# Shaping a Minibinder for an Anti-Sigma Factor Antagonist

A phenylalanine near the N-terminus of the anti-sigma factor antagonist from Oceanidesulfovibrio marks the site explored here, a mostly helical surface rich in methionine, lysine and arginine. The binder is a helical miniprotein of 77 residues.

Target sequence: MSMEDIEMAFLDKLLGKKQDTVSPQSSSGVQQTTSGASAVSSDASSEGASAYTLRAKRGQDGQVLLLVVAGRLDALSSPAFETECARYLAPGVQYCIMECQGLTYLSSAGLRSLMTLSMRLRSMNAALVFSGLNENVRGIFHSAGLLKMFPVYVSVEKAVRSIRKG

Starting binder: SKAEEADFYLLMLAKFANGKMSFEELKKIVEEAEASEIALWYFMQAYKFIENPEEKEWFREALEKLLKEWEEKLAKQ

In silico complex, binder last:
Amino acid sequence: MSMEDIEMAFLDKLLGKKQDTVSPQSSSGVQQTTSGASAVSSDASSEGASAYTLRAKRGQDGQVLLLVVAGRLDALSSPAFETECARYLAPGVQYCIMECQGLTYLSSAGLRSLMTLSMRLRSMNAALVFSGLNENVRGIFHSAGLLKMFPVYVSVEKAVRSIRKG
Amino acid sequence: SKAEEADFYLLMLAKFANGKMSFEELKKIVEEAEASEIALWYFMQAYKFIENPEEKEWFREALEKLLKEWEEKLAKQ
């Protein structure tokens, strides 16, 4: 298998393992949200779901998806975050900007979820970029070598300008 | 625990990406790893930092084997 085939097989298996969490119709957790248009935090009936918020906006032409995350991405909150992000990955998206100014904590599990999102976007011929990393989160990205893998901008405005030029 | 496993592999990736770990050290970690979602994810990231073509090919083959092991574990659950 090529490395691309390995990545796709892994992602297919990972997403198949989690397909029951996309738009859950019935669960004991009455606080789960299925709204794809609302970017409020997902409540997965576990203690991790209230640790973060997620908001989504699409640009006028639908090619740019803005995801605004705040709070904590750790082992408890990351599964719900992955599921919620996946709801917004619609056809026509070419760029996803993850605005991280409100992100206060990022564990290795949270980092893995961001990388899973990146791989999923790549399978759609789309790119993930980041904005608003604070010093702590930027240090995590730097230490993991991820600043070499992803465009990082100081603001959403600069990310949008760069996307339009290139 | 999953948290401890993720912290281990994050540190591994950071060391390798910053040139503080040799390929031979990375190879040993891969050879001793149990197949898991977390391990596979971080190994796929480490692959992107391997520059030597022969080392990349060895690592790709190791990942393919580990992926099959993980898939088999999931099928038995």

Every structure and outcome below comes from computational prediction, and no binding has been measured. Each round applies one or more swaps to the working design, the best binder so far, and only an improvement is carried forward. Swaps always refer to the binder.

## Round 1

The swaps are p.Ile29Phe/p.Trp41Phe/p.Pro53Glu, in binder helices 2, 3 and 4 respectively. The starting binder cannot be placed reliably on the target, so the old residues have no known partners.

On assessment, the variant is predicted to outperform the starting binder, and it becomes the working design. Binder Phe41 lies against target Phe10, Arg112, Met115 and Met119, while the other new residues make no lasting contact. A phenyl ring plausibly suits this largely nonpolar patch, but the round cannot apportion the credit.

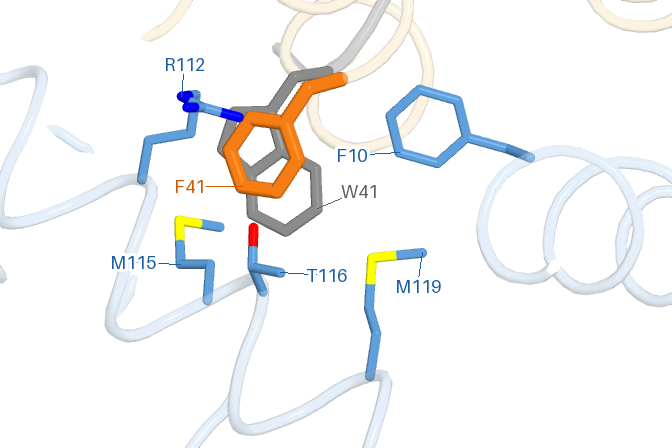
The p.Trp41Phe swap beside target Phe10, Arg112, Met115, Thr116 and Met119, with the old side chain gray, the new one orange and target residues blue. Dashes in these pictures mark polar contacts in a single prediction; the description keeps to bonds found in a majority of the models.

## Round 2

In p.Phe41Asn/p.Glu71Asp/p.Leu74Val, the new ring is exchanged, along with two helix 4 residues that rest against target Lys13.

Modeled together, these swaps appear to impair binding severely. No dependable pose remains. Asparagine is a poor chemical match for a nonpolar patch, though shortening the helix 4 side chains may also contribute.

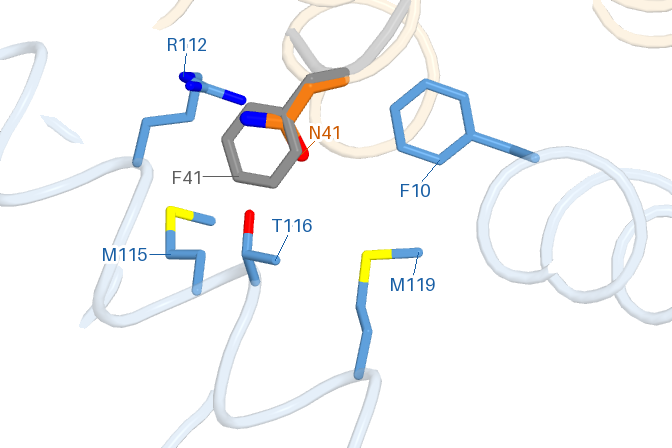
The p.Phe41Asn swap, overlaid on the earlier pose, near target Phe10, Arg112, Met115 and Met119.

## Round 3

The swap p.Lys48Gln removes a charge from helix 3. The lysine forms a salt bridge with target Glu7 and touches target Met149, but also sits near the positive target Arg122.

The predicted effect on binding is strongly positive, and Gln48 joins the working design. It hydrogen-bonds to target Arg122, and binder Ala14 gains contact with target Ala144, while contacts with target Leu111 and Gly145 fade. Relief from repulsion probably outweighs the lost salt bridge.

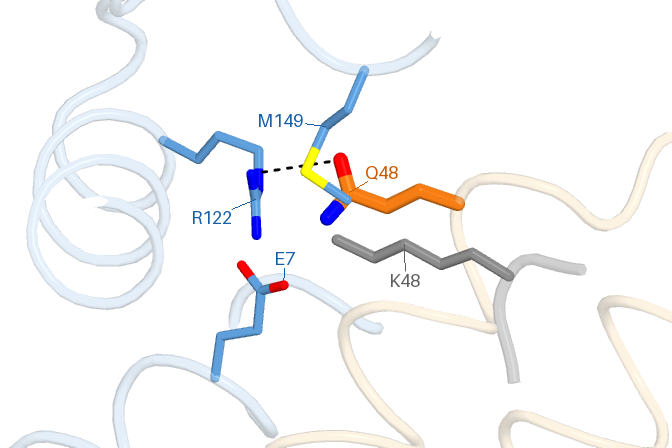
The p.Lys48Gln swap with target Glu7, Arg122 and Met149.

## Round 4

Both swaps in p.Glu37Tyr/p.Tyr47Met fall in helix 3. Binder Glu37 lies along target Phe10 and Leu14, and binder Tyr47 touches target Met3.

Following these swaps, the binder is expected to bind much more weakly. It adopts a different pose, with its Tyr37 at target Gly145 and Met149 and its Met47 at target Met119. Either swap could be responsible for the move.

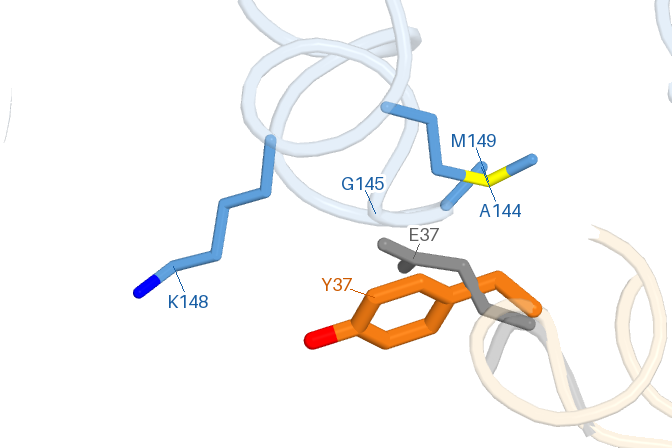
The p.Glu37Tyr swap near target Ala144, Gly145, Lys148 and Met149, with the old binder overlaid on the new pose.

## Round 5

Here p.Glu37Tyr is made alone, again replacing the glutamate beside target Phe10 and Leu14.

Assessed alone, the swap yields a binder predicted to fall far short of the working design. Its placement becomes uncertain. Target Lys17 and Arg112 are nearby, so a slender, negative side chain probably fits better than a bulky, neutral ring.

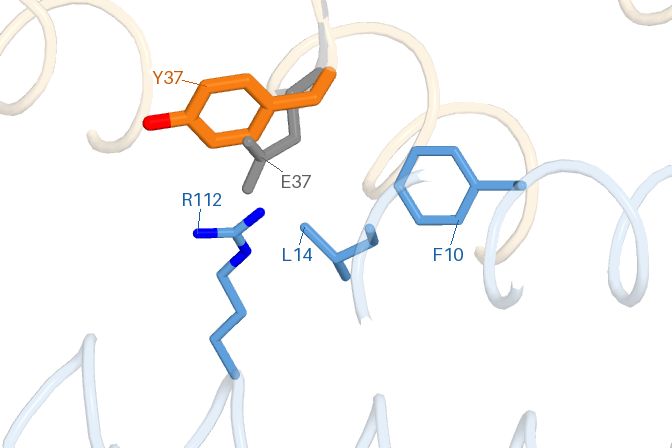
The p.Glu37Tyr swap, overlaid on the earlier pose, with target Phe10, Leu14 and Arg112.

## Round 6

The pair p.Gln48Lys/p.Arg60Pro alters the partner of target Arg122 and a residue in helix 4. Binder Arg60 hydrogen-bonds to the backbone of target Met1 and touches target Ser2 and Met3.

In the model, the pair appears to impair binding. Binder Lys48 again places a positive charge near target Arg122, and binder Pro60 retains only target Met3. Renewed repulsion would agree with round 3, although proline may also strain the helix.

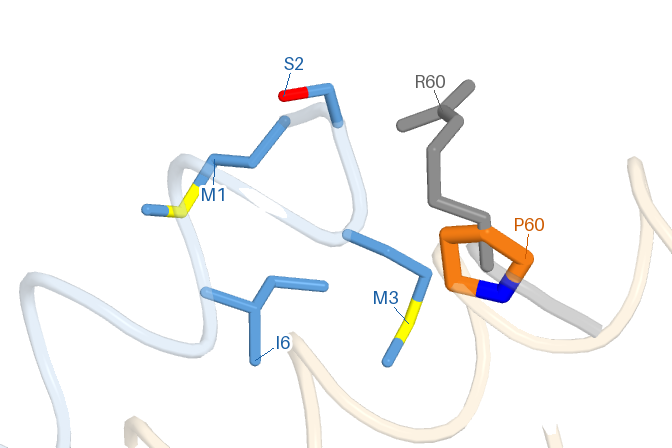
The p.Arg60Pro swap with target Met1, Ser2, Met3 and Ile6.

## Round 7

The swap p.Leu10Arg changes a helix 1 residue that only grazes target Ser108, Leu111 and Ala144.

Its computed effect on binding is strongly negative. The arginine finds no steady partner and the pose shifts. Binder Phe41 leaves target Arg112 and picks up target Met149 and Phe150, while binder Ala17 loses its backbone hydrogen bond to target Lys148. A long, charged side chain may be hard to accommodate here.

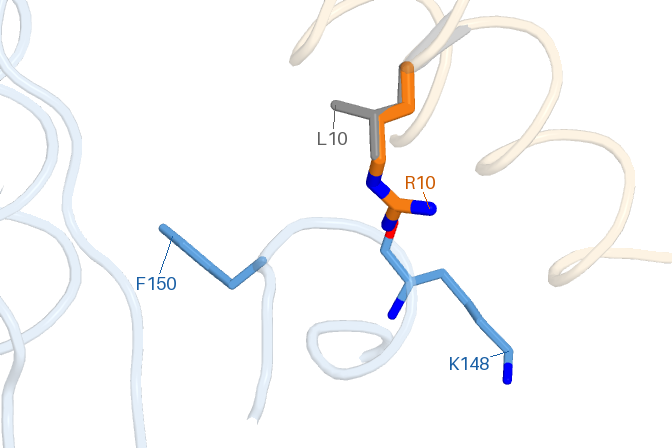
The p.Leu10Arg swap with target Lys148 and Phe150, the old binder overlaid on the new pose.

## Round 8

In p.Leu10Asn/p.Leu40Val, the same lightly engaged leucine changes together with a helix 3 leucine that contacts target Phe10.

With these swaps, predicted binding is much weaker. Binder Asn10 still brushes target Ser108 and Ala144, and binder Val40 still reaches target Phe10, but the hydrogen bond from binder Gln48 to target Arg122 disappears. Rounds 7 and 8 together suggest that binder position 10 prefers a nonpolar residue, though the valine may share the blame.

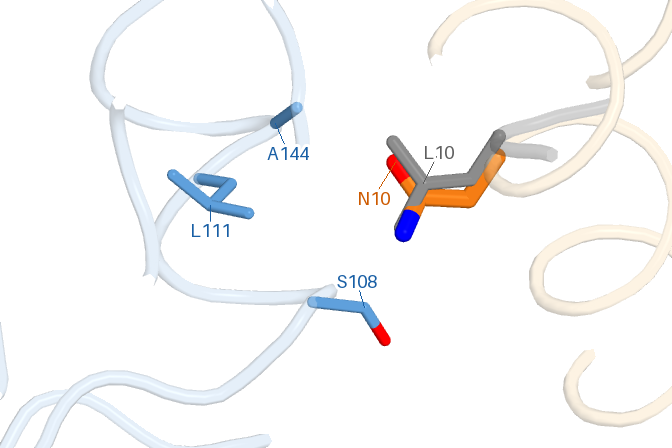
The p.Leu10Asn swap with target Ser108, Leu111 and Ala144.

## Round 9

The swaps p.Asn18Ser/p.Phe41Met/p.Trp70Asp span three helices. Binder Asn18 skims target His142, Ser143, Gly145 and Lys148. Binder Phe41 fills its patch, which now includes target Thr116, and binder Trp70 covers target Phe10 and Lys13.

When assessed, this variant is predicted to underperform the working design by a wide margin. It has no trustworthy pose. Removing two aromatic neighbors of target Phe10 is a likely cause, but no swap is isolated.

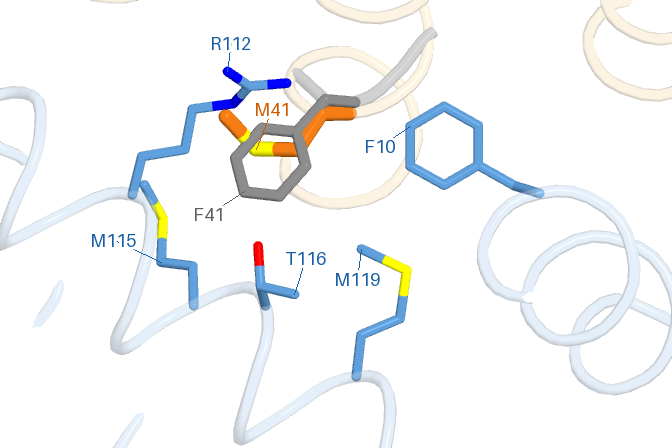
The p.Phe41Met swap, overlaid on the earlier pose, with target Phe10, Arg112, Met115, Thr116 and Met119.

## Round 10

The swap p.Phe41Trp restores the starting residue in place of the ring that meets target Phe10, Arg112, Met115, Thr116 and Met119.

Modeled by itself, it appears to impair binding greatly. The tryptophan keeps target Phe10 and Met115 and reaches target Met149, but loses the rest. Binder Tyr42 and Met44 also part from target Met115 and Met119, respectively. The larger ring seems too big for the patch, supporting a role for Phe41 in round 1.

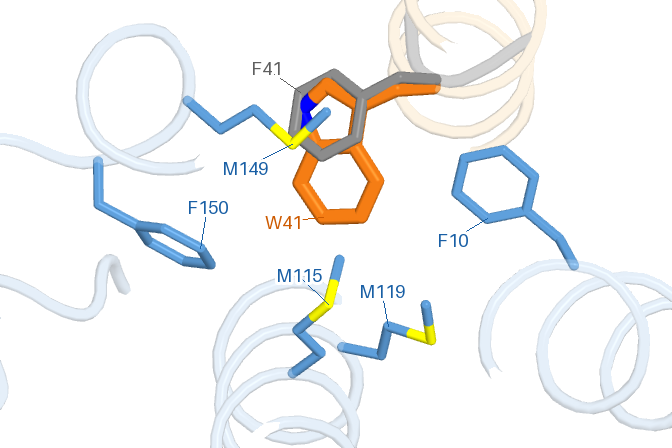
The p.Phe41Trp swap near target Phe10, Met115, Met119, Met149 and Phe150, with the old binder overlaid on the new pose.

## Round 11

With p.Phe41Ile, a branched aliphatic side chain replaces the same ring between target Phe10 and the helix bearing target Met115.

The effect on modeled binding is sharply negative. Isoleucine keeps the old partners except target Thr116. However, binder Ala14 leaves target Ala144, binder Gln48 loses its hydrogen bond, and binder Glu37 approaches the like-charged target Glu82. Hydrophobicity alone seems insufficient, and the flat ring may help seat the whole binder.

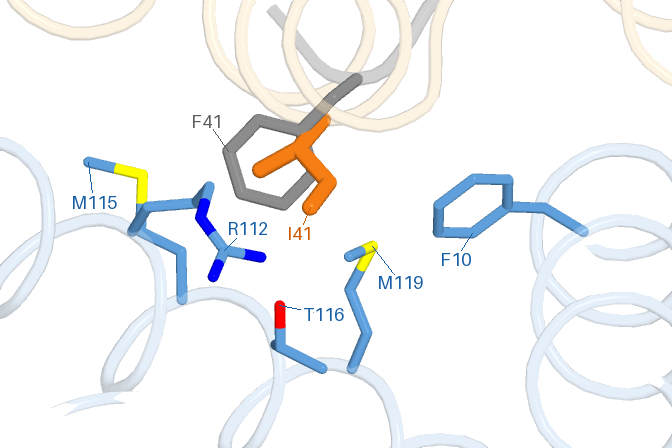
The p.Phe41Ile swap with target Phe10, Arg112, Met115, Thr116 and Met119.

## Round 12

In p.Met44Gln/p.Arg60Trp/p.Glu64Asp, all the old residues face the target's N-terminal region. Binder Met44 touches target Met3, Glu7 and Phe10, as well as Met119. Binder Arg60 and Glu64 both hydrogen-bond to the backbone of target Met1.

After these swaps, the binder is expected to bind far more weakly. The model cannot settle on a placement. A polar amide among Met44's mostly nonpolar neighbors could explain this, as could either helix 4 change.

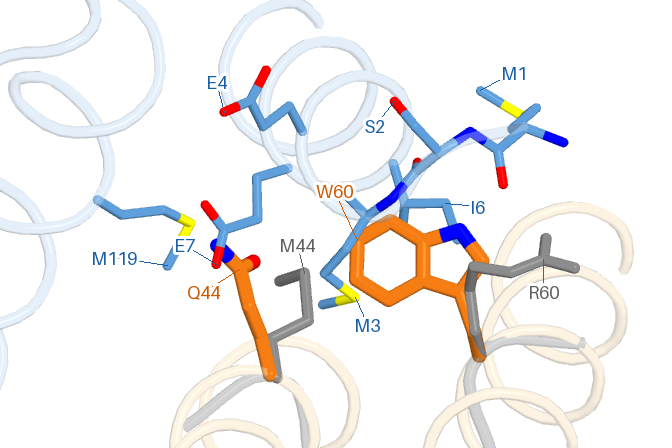
The p.Met44Gln/p.Arg60Trp swaps, overlaid on the earlier pose, near target Met1, Ser2, Met3, Ile6, Glu7 and Met119.

## Round 13

The swap p.Phe49Trp enlarges a helix 3 ring that leans on target Lys148 and Met149.

The assessed variant is predicted to trail the working design badly. Tryptophan keeps both partners, but the backbone hydrogen bond from binder Ala17 to target Lys148 is lost. Extra bulk may disturb this edge, although the contacts hardly explain so large a drop.

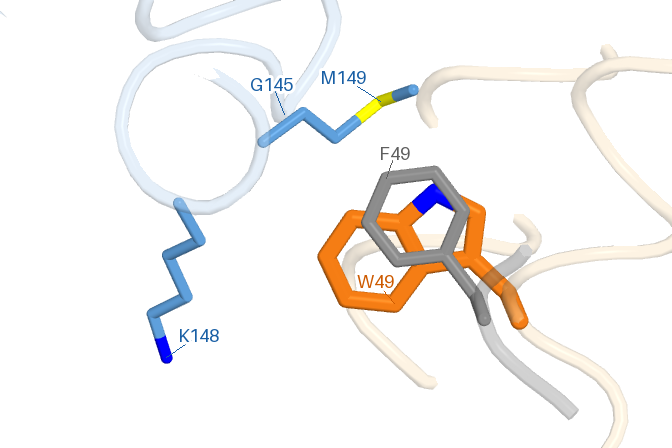
The p.Phe49Trp swap with target Gly145, Lys148 and Met149.

## Round 14

The pair p.Leu11Ala/p.Arg60Thr shortens two side chains. Binder Leu11, in helix 1, has no regular target partner, whereas binder Arg60 touches target Ser2 and Met3 and bonds to the backbone of target Met1.

As modeled, the pair appears to enhance binding, and both swaps enter the working design. Binder Thr60 keeps target Ser2 and Met3 without the hydrogen bond, and binder Met44 trades target Met3 for Ile6. That bond is evidently dispensable here, but the contacts do not show which swap helps or why.

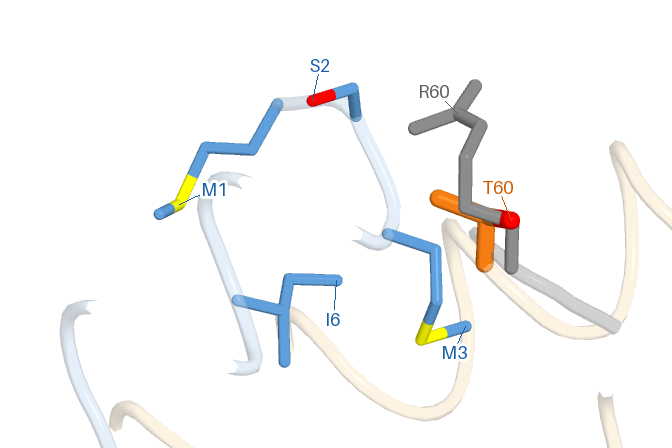
The p.Arg60Thr swap with target Met1, Ser2, Met3 and Ile6.

## Round 15

The swap p.Leu63Phe replaces a helix 4 leucine in contact with target Met3.

Its predicted effect on binding is heavily negative. The ring adds target Ile6, but binder Met44 loses that same partner. Binder Glu37 also loses its contact with target Phe10 and its salt bridge to target Lys17. The added bulk may gain local contact at the expense of helix 3.

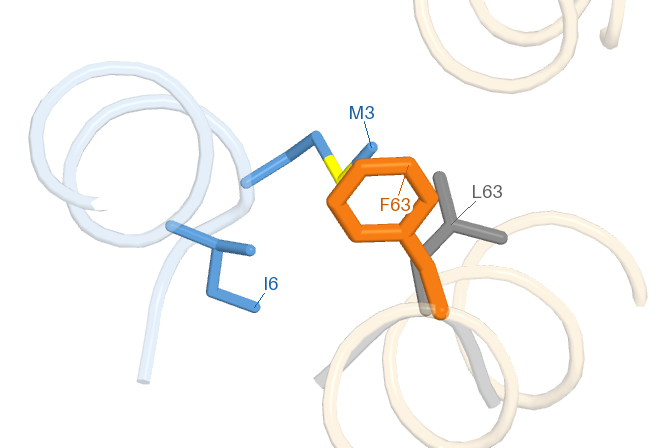
The p.Leu63Phe swap with target Met3 and Ile6.

## Round 16

In p.Phe41Leu/p.Leu67Trp/p.Leu74Val, the ring beside target Phe10 and Met115 changes along with two helix 4 leucines. Binder Leu67 touches target Ile6 and Phe10, and binder Leu74 touches target Lys13.

Following these swaps, computed binding is much weaker. Binder Leu41 reaches only target Phe10 and Arg112, Trp67 adds target Ala9, and Val74 merely skirts target Lys13 and Lys17. The salt bridge from binder Glu37 to target Lys17 also breaks. An underfilled methionine patch would fit the earlier results at position 41, but the other swaps may matter too.

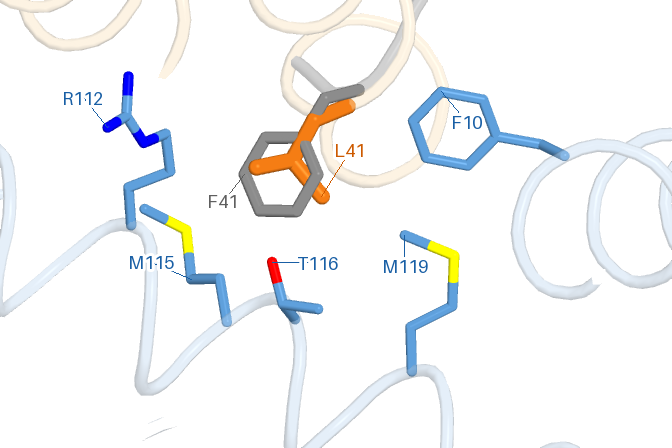
The p.Phe41Leu swap with target Phe10, Arg112, Met115, Thr116 and Met119.

## Round 17

The swaps are p.Ala17Tyr/p.Tyr47Trp/p.Trp70Tyr. Binder Ala17 makes the backbone hydrogen bond to target Lys148, binder Tyr47 meets target Met3, and binder Trp70 lies over target Phe10 and Lys13.

On assessment, the variant is predicted to perform far below the working design. No reliable pose emerges. Tyrosine may crowd the close backbone approach at position 17, though the other ring changes cannot be excluded.

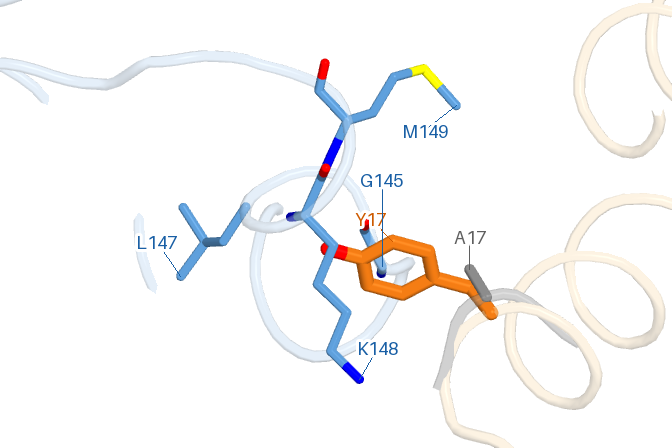
The p.Ala17Tyr swap, overlaid on the earlier pose, with target Gly145, Leu147, Lys148 and Met149.

## Round 18

The pair p.Asp7Phe/p.Leu74Gln alters a helix 1 aspartate that hydrogen-bonds to target Ser108 and the leucine against target Lys13.

Modeled jointly, the swaps appear to impair binding substantially. The binder's position is again unresolved. Phenylalanine cannot supply the side-chain hydrogen bond, and glutamine may suit the lysine's hydrocarbon stem less well than leucine does. Their separate effects are unknown.

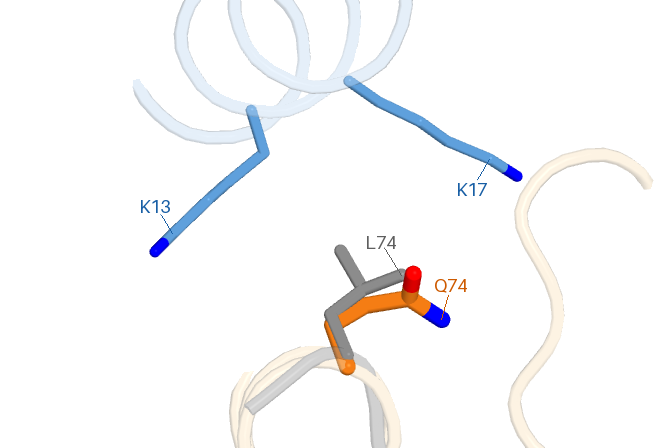
The p.Leu74Gln swap, overlaid on the earlier pose, with target Lys13 and Lys17.

## The resulting design

The best design comes from round 14 and carries p.Leu11Ala/p.Ile29Phe/p.Trp41Phe/p.Lys48Gln/p.Pro53Glu/p.Arg60Thr. It is predicted to bind far better than the starting binder, with a confidently modeled interface.

Final binder: SKAEEADFYLAMLAKFANGKMSFEELKKFVEEAEASEIALFYFMQAYQFIENEEEKEWFTEALEKLLKEWEEKLAKQ

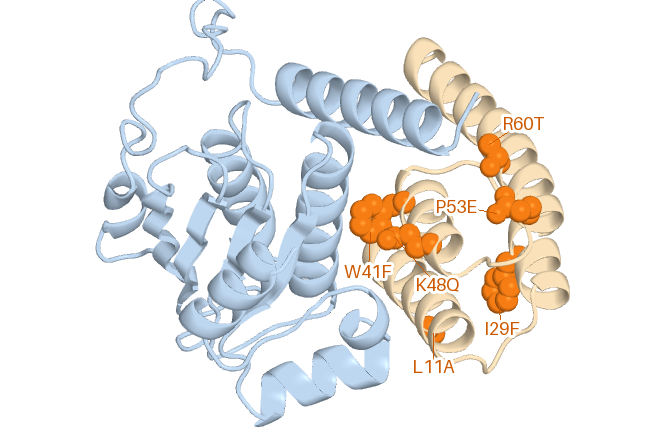
The final complex, with the target pale blue, the binder pale orange and side chains that differ from the start shown as orange spheres.

## What this target wants from a binder

The predictions favor a binder that surrounds target Phe10 using positions 37, 40, 41, 44, 67 and 70. Position 41 has the clearest preference: phenylalanine spans target Phe10, Arg112, Met115, Thr116 and Met119, and neither tryptophan nor isoleucine can stand in for it. Binder Leu40, Met44, Leu67 and Trp70 complete the nonpolar cover, though none is tested alone.

Charge matters around this core. The models favor glutamate at binder position 37, where it pairs with target Lys17 and Arg112. They prefer neutral glutamine to lysine at position 48, although its hydrogen bond to target Arg122 is not among the final contacts.

At the margins, the predictions favor keeping binder Leu10, Phe49 and Leu63. Binder Asp7 and the backbone of Ala17 supply hydrogen bonds, Leu74 rests against target Lys13, and a small threonine suffices at position 60. The changes to avoid are positive charge at binder positions 10 and 48 and larger rings at 37, 41, 49 and 63, even when they offer new contacts.